# Reading a nanobody interface on Protein F-93

Target, Protein F-93: MKSTPFFYPEAIVLAYLYDNEGIATYDLYKKVNAEFPMSTATFYDAKKFLIQEGFVKERQERGEKRLYLTEKGKLFAISLKTAIETYKQIKKR

Starting binder, a nanobody: QVQLQESGGGLVQAGGSLRLSCAASGTIDSILFRGWYRQAPGKERELVASITGVGITNYADSVKGRFTISRDNAKNTVYLQMNSLKPEDTAVYYCAVLSMIPTDRPRFLLYWGQGTQVTVSS

In silico complex, binder last:
């Protein structure tokens, strides 16, 4: 089975931010990579895309770059997270 | 360019039912999900229900057991069956589709309908 469109790196990164607002950028990478392996280049490209498209914002706080959902991002992140979590349960079977 | 058109809104008594439809004017490839959102006066827009390209659904807690999202891919249409309506469901309901074109410069394509008013009287 080939991957489906809703598992693009950009969708995965957006979904994983749902319950992790304020996380340091590299810590989000580690969480994502543990479940959906990707290069650092792929992850940072996905982050850049999400910022450019207005789903994610990045702030410098306490010496680190930290990620937040925008209002636009909040509208869509939970639906993507639900899809990803359902897929993971199916794959374990 | 693909456009979304909602229909089926209106005035209904509490306890009643409505069925919203959202038709796309053409095929949208690589759909991540389709969804219904609503916005009441003075409130932020919120997710009501969504369905992914592979049929996985999500519902707001306030509508679980009362609302059902479904799709007809052949007609490029998504539906929201709203049962046991309450005055608190009064809002403008918006259809949305999020798709992604995976290229050298990937793009999200976000489509919104114009909205349809649902008014539930007590």
């Amino acid at each position: 089975m080939k991957s489906t469109p809703f598992f693009y790196p950009e969708a995965i990164v957006l979904a994983y931010l749902y319950d992790n607002e304020g996380i340091a950028t590299y810590d989000l990478y580690k969480k994502v990579n543990a479940e959906f392996p990707m290069s650092t280049a792929t992850f940072y490209d996905a982050k850049k895309f999400l910022i450019q498209e207005g789903f994610v914002k990045e702030r410098q706080e306490r010496g680190e770059k930290r990620l937040y959902l925008t209002e636009k991002g909040k509208l869509f992140a939970i639906s993507l997270k639900t899809a990803i979590e359902t897929y993971k349960q199916i794959k374990k079977r | 360019q693909v456009q979304l058109q909602e229909s089926g809104g209106g005035l209904v008594q509490a306890g009643g039912s409505l069925r919203l439809s959202c038709a796309a004017s053409g095929t949208i490839d690589s759909i991540l999900f389709r969804g219904w959102y609503r916005q009441a006066p003075g409130k932020e827009r919120e997710l009501v229900a969504s369905i992914t390209g592979v049929g996985i659904t999500n519902y707001a807690d306030s509508v679980k057991g009362r609302f059902t999202i479904s799709r007809d891919n052949a007609k490029n249409t998504v539906y929201l069956q709203m049962n046991s309506l309450k005055p608190e469901d009064t809002a403008v309901y918006y259809c949305a589709v999020l798709s992604m074109i995976p290229t050298d410069r990937p793009r999200f394509l976000l489509y919104w309908g114009q909205g349809t008013q649902v008014t539930v009287s007590s």

Both chains are numbered sequentially from their first residue, so antibody numbering schemes do not apply. The structures and binding effects described here are computed; none has been measured.

## The site

Protein F-93 is a small winged-helix protein from a virus that infects *Sulfolobus*. The surface facing the nanobody is largely nonpolar. Target residues Phe6, Phe7 and Tyr8 form one greasy edge, Phe49, Leu50 and Phe55 a second patch, and Leu75, Phe76 and Leu80 a third. Thr82, Ala83, Thr86 and Tyr87 continue along a helix. Polar features are fewer: the hydroxyls of Ser79 and Thr82, and the acids Glu10, Asp45 and Glu71.

In the starting model, CDR1 places binder Leu32 on target Phe6 and binder Phe33 against Phe76, Ser79 and Leu80. In CDR2, Ser50 hydrogen-bonds to Ser79, while Ile56 and Asn58 meet the Thr82 helix. In CDR3, Met100 reaches Tyr8, Glu10 and Phe49, and Phe108 covers Glu10, Phe49, Leu50 and Phe55. Framework residues Tyr37 and Trp112 rest on Leu75 and Phe76, and binder Glu44 sits uncomfortably close to the like-charged Glu71.

## CDR1 and CDR3 over Phe7 and Phe76

The first variant is R34M/L98F/P106G/L110V. In the starting design, Arg34 makes no steady contact with the target, Leu98 only grazes Phe55 and Phe76, Pro106 leans on Phe49, and Leu110 rests on Phe76. The variant ranks higher than the start, so all four changes enter the template. Phe98 now sits firmly against Phe76 and Leu80, Val110 keeps Phe76, Gly106 touches Tyr8 and Glu10 lightly, and Met34 still has no steady contact. The larger aromatic surface at 98 probably helps, but the four changes cannot be separated.

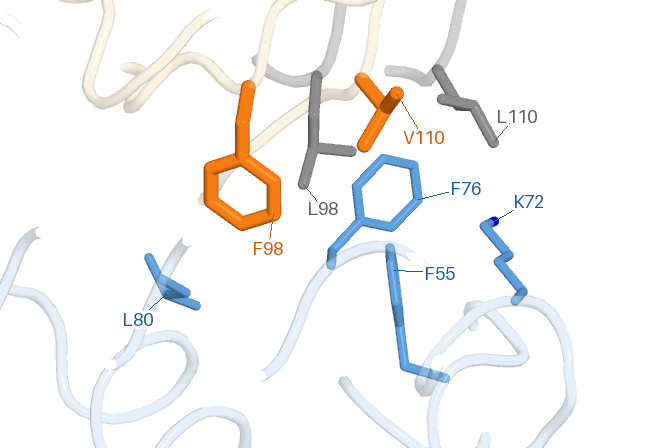
Close-up of L98F and L110V, with the old side chains gray, the new ones orange and target residues, including Phe55, Phe76 and Leu80, blue. Only one of the repeated predictions is pictured each time, with dashes for its possible hydrogen bonds; a bond that most other predictions lack is treated as absent in the text.

L32D/G106Q comes next. Leu32 in the template touches target Phe7 and Leu80, and Gly106 has only its light contacts with Tyr8 and Glu10. Predicted binding is reduced, and the template stays as it is. Asp32 has no steady contact, whereas Gln106 gains a hydrogen bond from its backbone to Tyr8. A charged side chain is a poor match for the nonpolar surface near Phe7, which may outweigh that gain.

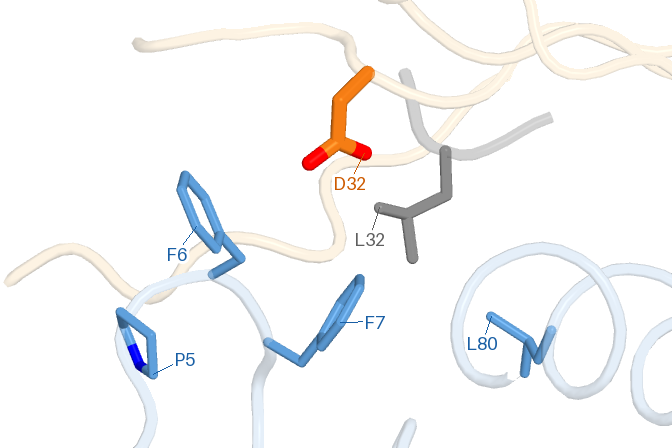
Close-up of L32D near target residues Pro5, Phe6, Phe7 and Leu80.

V54G/F98L/I101S/V110L alters both CDR2 and CDR3. Val54 lightly touches Thr86, Phe98 covers Phe76 and Leu80, Ile101 brushes Tyr8, and Val110 rests on Phe76. The calculation strongly disfavors this combination, and the template is kept. It also gives no reliable placement for the variant, so there are no new contacts to interpret. Lost nonpolar surface at 54, 98 and 101 is a plausible contributor, though none of these changes is isolated.

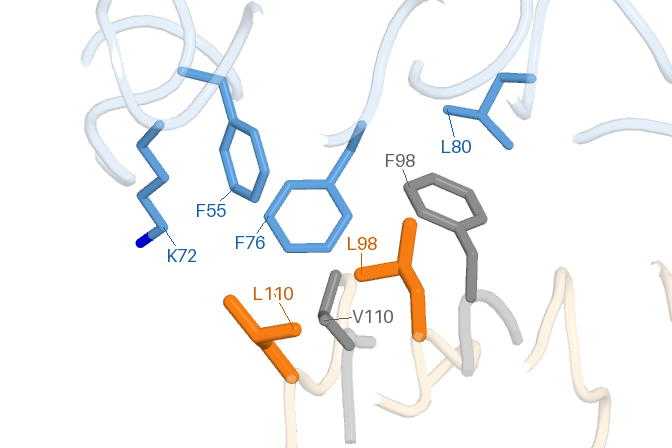
Close-up of F98L and V110L near target residues Phe55, Lys72, Phe76 and Leu80.

## The polar rim: Ser79, Thr82 and Glu10

N58S/R107N shortens two polar side chains. Asn58 both hydrogen-bonds to target Thr82 and packs against it; Arg107 lies on Phe49. The variant ranks lower, and neither change is carried forward. Ser58 retains the hydrogen bond but not the packing. Asn107 leaves Phe49 for Tyr8 and Glu10, with a hydrogen bond to Glu10. Both replacements are smaller, and the packing they give up may cost more than the new hydrogen bond returns.

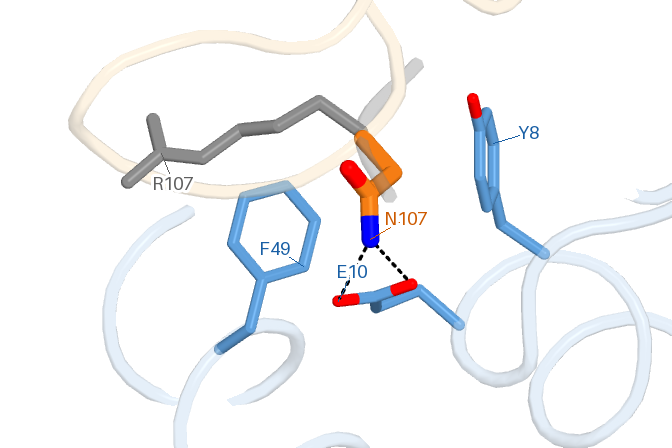
Close-up of R107N near target residues Tyr8, Glu10 and Phe49.

S50N/F98Q touches one polar and one nonpolar contact. Ser50 hydrogen-bonds to target Ser79, and Phe98 covers Phe76 and Leu80. The pair is predicted to be strongly deleterious, so the template is unchanged. No trustworthy pose emerges. Glutamine is polar where phenylalanine met a nonpolar surface, a likely part of the problem, but the larger Asn50 may matter as well.

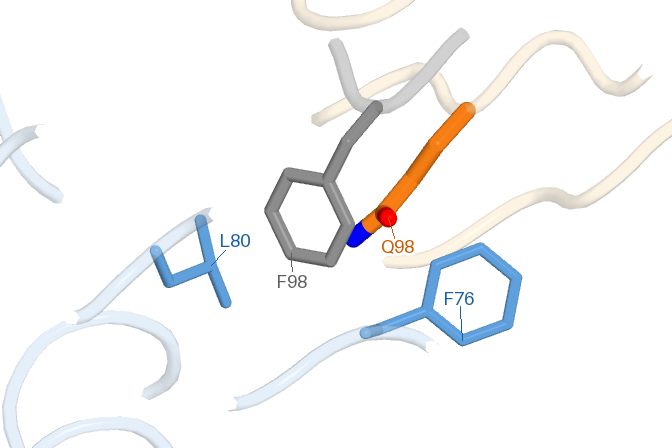
Close-up of F98Q near target residues Phe76 and Leu80.

## CDR1 and CDR2 along Phe7 and Thr82

L32V/I56T trims two nonpolar side chains. Leu32 touches target Phe7 and Leu80, while Ile56 touches Thr82 and Thr86. Predicted binding is greatly improved, and both changes join the template. Yet the listed contacts become fewer: Val32 keeps Phe7 alone, Thr56 keeps Thr82 alone, and binder Glu44 no longer packs against Glu71. The contacts therefore do not explain the size of the gain, nor show which change matters more.

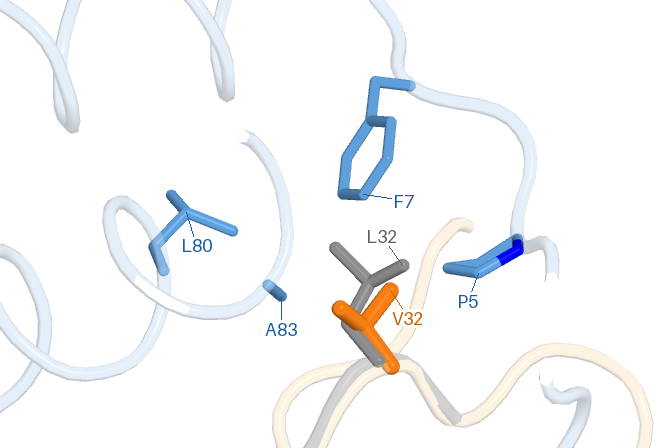
Close-up of L32V near target residues Pro5, Phe7, Leu80 and Ala83.

In T52L/I101G/T103D, Thr52 starts with a contact to target Ala83, while Ile101 and Thr103 have no steady target contact. This variant is favored by the calculation, and the template takes on all three changes. Leu52 spans Thr82, Ala83 and Thr86; Gly101 and Asp103 each graze Tyr8. Nearby, Met100 gains Phe6 and a backbone hydrogen bond to Tyr8, and Arg107 forms a salt bridge with Asp45. The broader nonpolar contact of Leu52 is a likely benefit, though the CDR3 changes may contribute too.

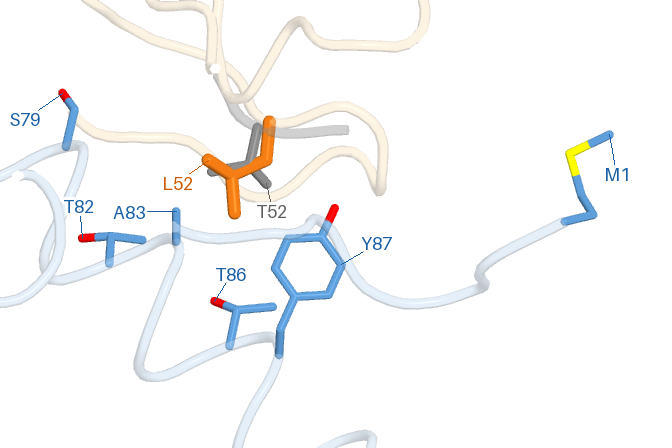
Close-up of T52L near target residues Thr82, Ala83, Thr86 and Tyr87.

V32W/M100Y/G101Y/F108R is a bulkier set. Val32 rests on Phe7, and Gly101 grazes Tyr8. Met100 nestles among Phe6, Phe7, Tyr8 and Ala11, with its backbone bonded to Tyr8. Phe108 covers Glu10, Ala11, Leu14, Phe49, Leu50 and Phe55, and its backbone hydrogen-bonds to Glu10. Predicted binding drops sharply, leaving the template in place. There is no dependable pose from which to read contacts. A charged arginine in the mostly nonpolar surroundings of Phe108 is one probable fault among several candidates.

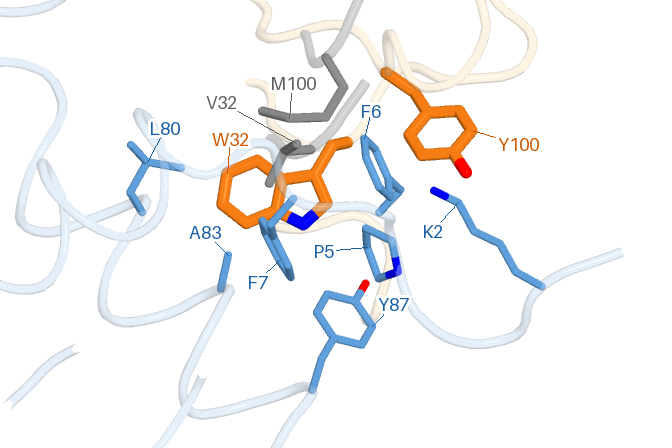
Close-up of V32W and M100Y, with the variant laid onto the earlier design's pose, near target residues Phe6, Phe7, Leu80 and Tyr87.

V32A/L52P/N58H changes the loops nearest the Thr82 helix. Val32 touches Phe7, Leu52 spans Thr82, Ala83 and Thr86, and Asn58 bonds to and packs on Thr82. The variant ranks far lower, and the template remains. Ala32 has no steady contact, Pro52 retains only Ala83, and His58 swaps Thr82 for Ile78. Met100 also loses its contacts with Phe6 and Tyr8. The smaller side chains at 32 and 52 probably leave nonpolar surface uncovered.

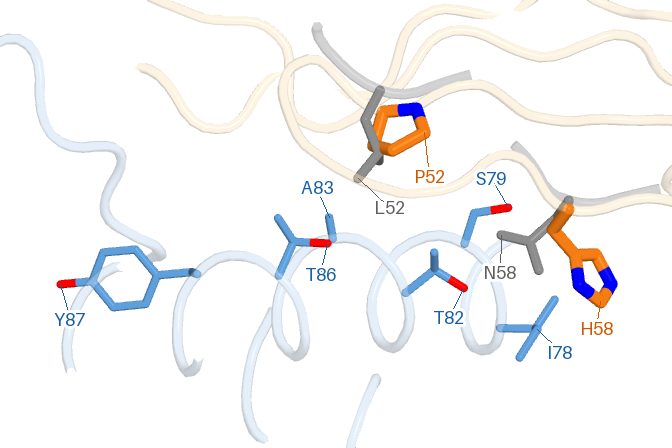
Close-up of L52P and N58H near target residues Ile78, Thr82, Ala83 and Thr86.

## CDR3 from Phe76 to Tyr8, and the CDR2 edge at Tyr87

D103W/V110W introduces two tryptophans. Asp103 makes slight contact with target Tyr8, and Val110 sits on Phe76. The calculation disfavors the pair by a wide margin; the template does not change. The model offers no confident arrangement of the new interface. Tryptophan is much larger than valine, so crowding at 110 is a reasonable suspicion, but Trp103 cannot be excluded.

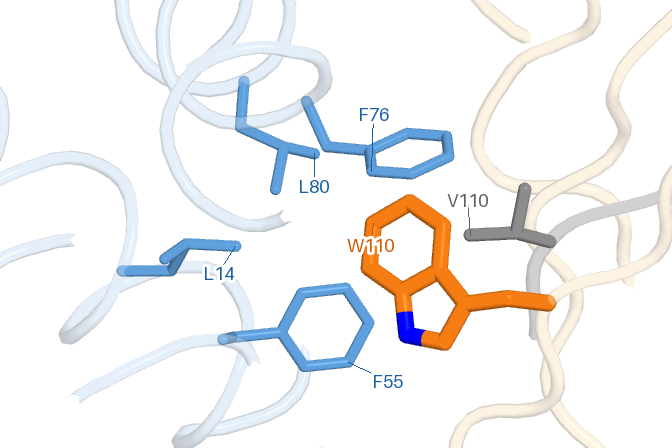
Close-up of V110W near target residues Leu14, Phe55, Phe76 and Leu80.

V54F/G106Y adds an aromatic ring to each of two loops. Val54 now rests on target Tyr87, and Gly106 lightly touches Tyr8 and Glu10. A large loss of predicted binding follows, so neither ring is adopted. Phe54 shifts to Thr86 and Ile90, while Tyr106 finds no steady contact. The backbone hydrogen bonds from Met100 to Tyr8 and from Phe108 to Glu10 also disappear. Added bulk at either position may have disturbed them.

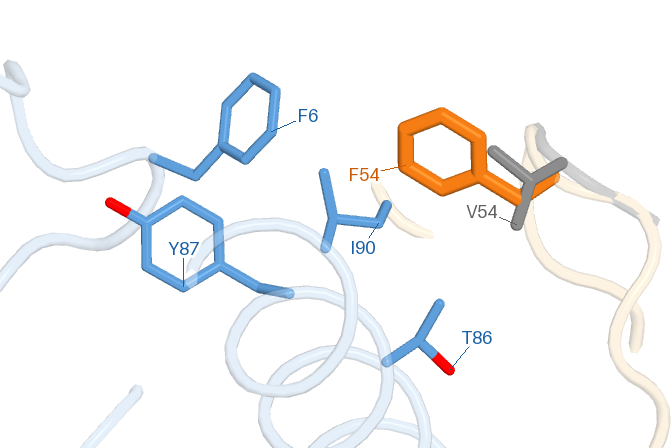
Close-up of V54F near target residues Phe6, Thr86, Tyr87 and Ile90.

G53Y/F108L enlarges one residue and shrinks another. Gly53 grazes target Tyr87; Phe108 has its broad nonpolar contact and its backbone hydrogen bond to Glu10. Predicted binding is essentially unchanged, and the template is retained. Tyr53 reaches Met1 and Lys2. Leu108 keeps Glu10, Ala11, Phe49 and Phe55 but loses Leu14, Leu50 and the backbone bond. Arg107 loses its salt bridge with Asp45, while Gly101 and Asp103 gain backbone hydrogen bonds to Tyr8. Gains and losses may roughly offset each other.

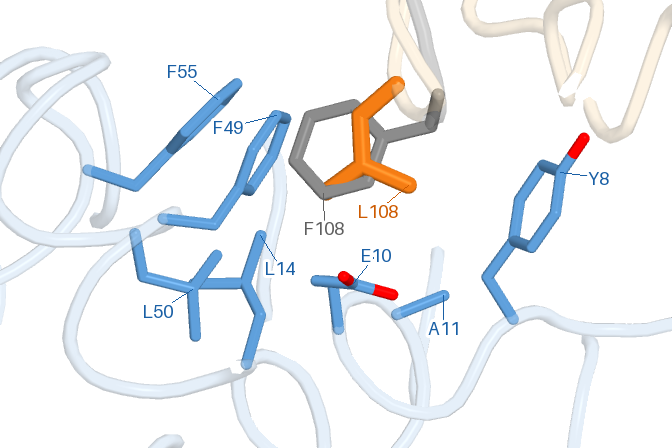
Close-up of F108L near target residues Glu10, Leu14, Phe49, Leu50 and Phe55.

F33I/G53S/R107K/F108L spreads across all three loops. Phe33 covers Phe76, Ser79 and Leu80, Gly53 grazes Tyr87, and Arg107 forms salt bridges with Glu10 and Asp45 while lying on Phe49. Phe108 makes the contacts already described. This variant is predicted to be far worse than the template, which stands. Ile33 gives up Phe76 for Ala83, Ser53 has no steady contact, Lys107 keeps only Phe49, and Leu108 packs on just Glu10 and Leu80, though its backbone bond survives. Replacing two aromatic residues at once may remove too much nonpolar cover, but the lost salt bridges are an equally open explanation.

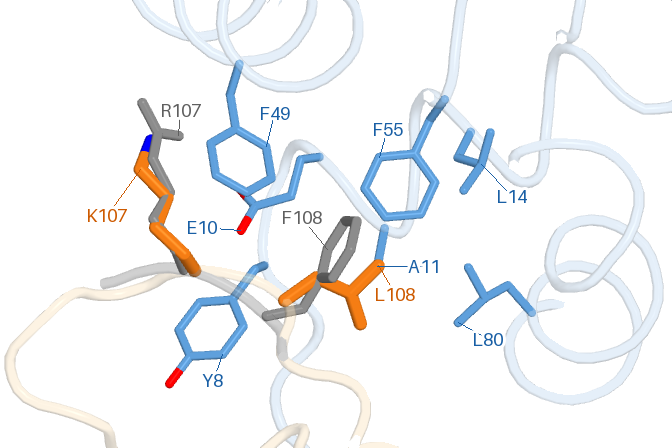
Close-up of R107K and F108L near target residues Glu10, Phe49, Phe55 and Leu80.

## Where the three loops meet the target

L52M/M100A changes two nonpolar contacts. Leu52 spans Thr82, Ala83 and Thr86; Met100 touches Phe6, Phe7, Tyr8 and Ala11 and has its backbone bond to Tyr8. Predicted binding is greatly reduced, and the template keeps both original residues. Met52 loses Thr86, and Ala100 retains only packing on Tyr8. A new hydrogen bond from Thr56 to Thr86 does not compensate. Alanine is probably too small to cover the aromatic edge that Met100 fills.

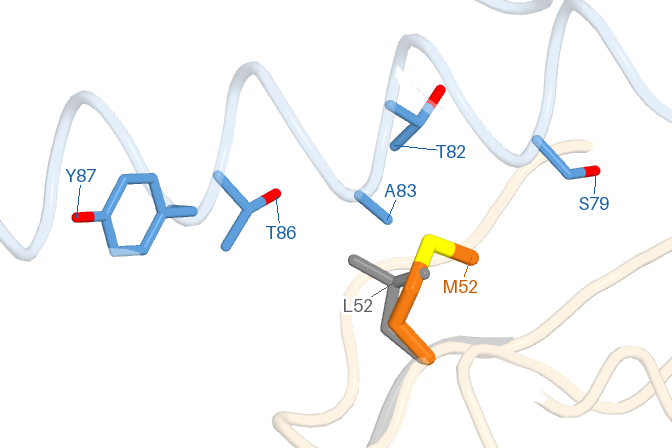
Close-up of L52M near target residues Thr82, Ala83, Thr86 and Tyr87.

V32I/M100F/D103S makes milder substitutions. Val32 rests on Phe7, Met100 has the contacts just listed, and Asp103 grazes Tyr8. The variant ranks lower, so the template holds. Ile32 moves to Pro5, and Ser103 has no steady contact. Phe100 preserves all four packing partners but not the backbone bond to Tyr8; Phe108 also loses its backbone bond to Glu10. Those missing bonds may matter, although Gly101 gains one to Tyr8.

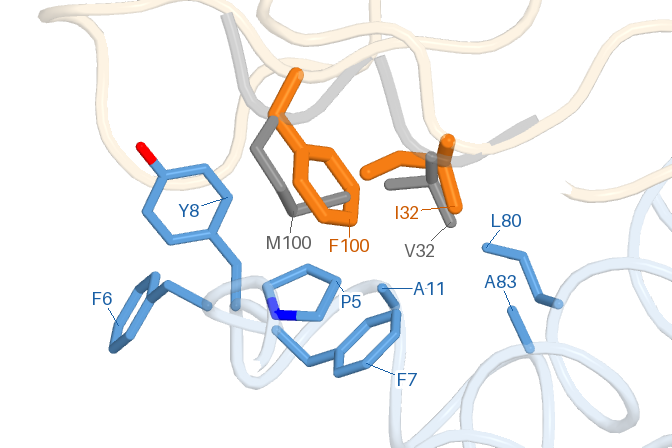
Close-up of V32I and M100F near target residues Pro5, Phe6, Phe7, Tyr8 and Ala11.

V32T/N58H/D103R/F108H brings more polarity to the interface. Val32 touches Phe7, Asn58 bonds to and packs on Thr82, Asp103 grazes Tyr8, and Phe108 fills its wide nonpolar site. The combination is strongly disfavored by the calculation and is not adopted. Thr32 moves to Leu80, His58 to Ile78, and His108 has no steady contact. Arg103 forms salt bridges with Glu10 and Asp45, while Arg107 loses its own to Asp45. The new charge pairing probably cannot repay the loss of nonpolar contact at 108.

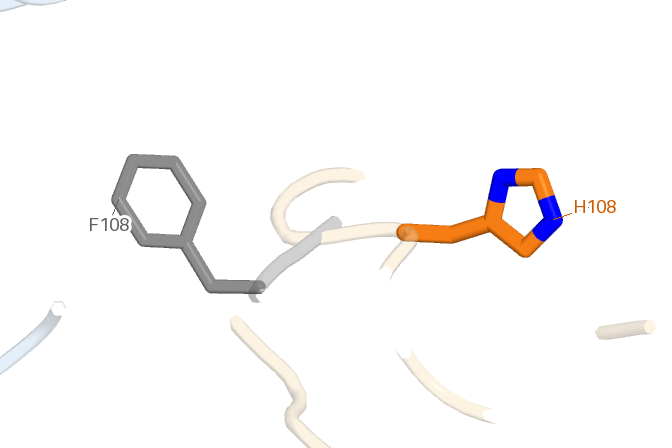
Close-up of F108H, with the old binder laid onto the new pose and no target residue close enough to be drawn.

F98L/G106T revisits two CDR3 positions. Phe98 covers Phe76 and Leu80, and Gly106 lightly touches Tyr8 and Glu10. Predicted binding is much reduced, and the template remains unchanged. Leu98 still reaches both partners, but Thr106 has no steady contact. Met100 loses Phe6 and its backbone bond to Tyr8, and Arg107 loses the salt bridge with Asp45. Because Leu98 keeps its partners, its own contacts do not explain the drop; the wider CDR3 rearrangement may.

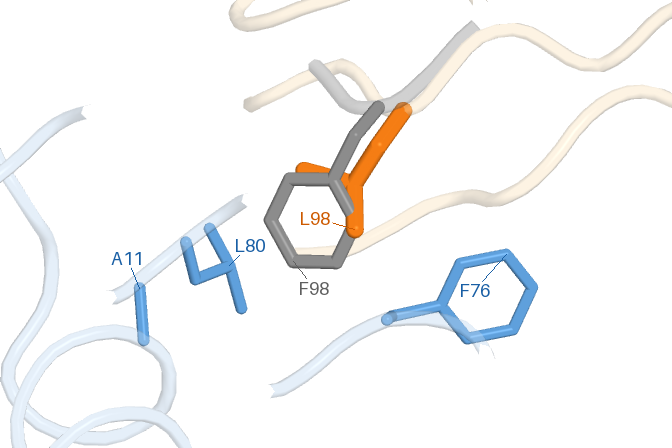
Close-up of F98L near target residues Ala11, Phe76 and Leu80.

The template is therefore the best design overall, carrying R34M, L98F, P106G, L110V, L32V, I56T, T52L, I101G and T103D. It is predicted to bind far better than the start.

Final binder: QVQLQESGGGLVQAGGSLRLSCAASGTIDSIVFMGWYRQAPGKERELVASILGVGTTNYADSVKGRFTISRDNAKNTVYLQMNSLKPEDTAVYYCAVFSMGPDDRGRFLVYWGQGTQVTVSS

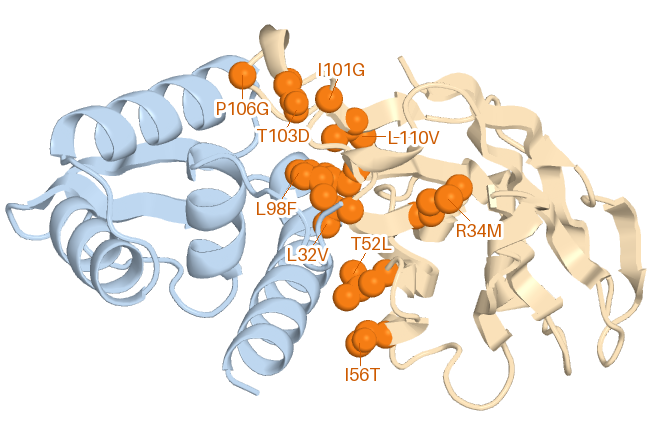
The whole final complex, with the target pale blue, the binder pale orange and the side chains that differ from the start shown as orange spheres.

## What this target wants from a binder

Every variant combines changes, so these lessons describe what the predictions favor, not the proven effect of any one residue.

The predictions favor nonpolar side chains of the right size. At 98, phenylalanine suits target Phe76 and Leu80; variants with leucine or glutamine there rank far lower. Valine at 110 also serves Phe76, and variants with leucine or tryptophan fare badly. At 100, methionine fits the Phe6, Phe7 and Tyr8 edge better than the tyrosine, alanine or phenylalanine combinations. Position 108 calls for a nonpolar residue: phenylalanine is the safe choice, leucine is tolerated in one pairing but not in a larger set, and the arginine and histidine variants fail in the calculation.

Along the Thr82 helix, leucine at 52 is favored over proline or methionine, and valine at 32 over every alternative tried, whether larger, smaller or polar. Valine at 54 is also worth keeping, since the glycine and phenylalanine variants both rank far lower.

A few polar contacts deserve protection. Ser50 pairs with target Ser79, Asn58 with Thr82, and Arg107 with Glu10 and Asp45; variants altering them all rank lower, always alongside other changes. Gly106 makes little contact itself, yet variants with glutamine, tyrosine or threonine there all lose ground. What to avoid, then, is charge on the greasy patches, extra bulk where the fit is already close, and changes that cost CDR3 its backbone bonds to Tyr8 and Glu10.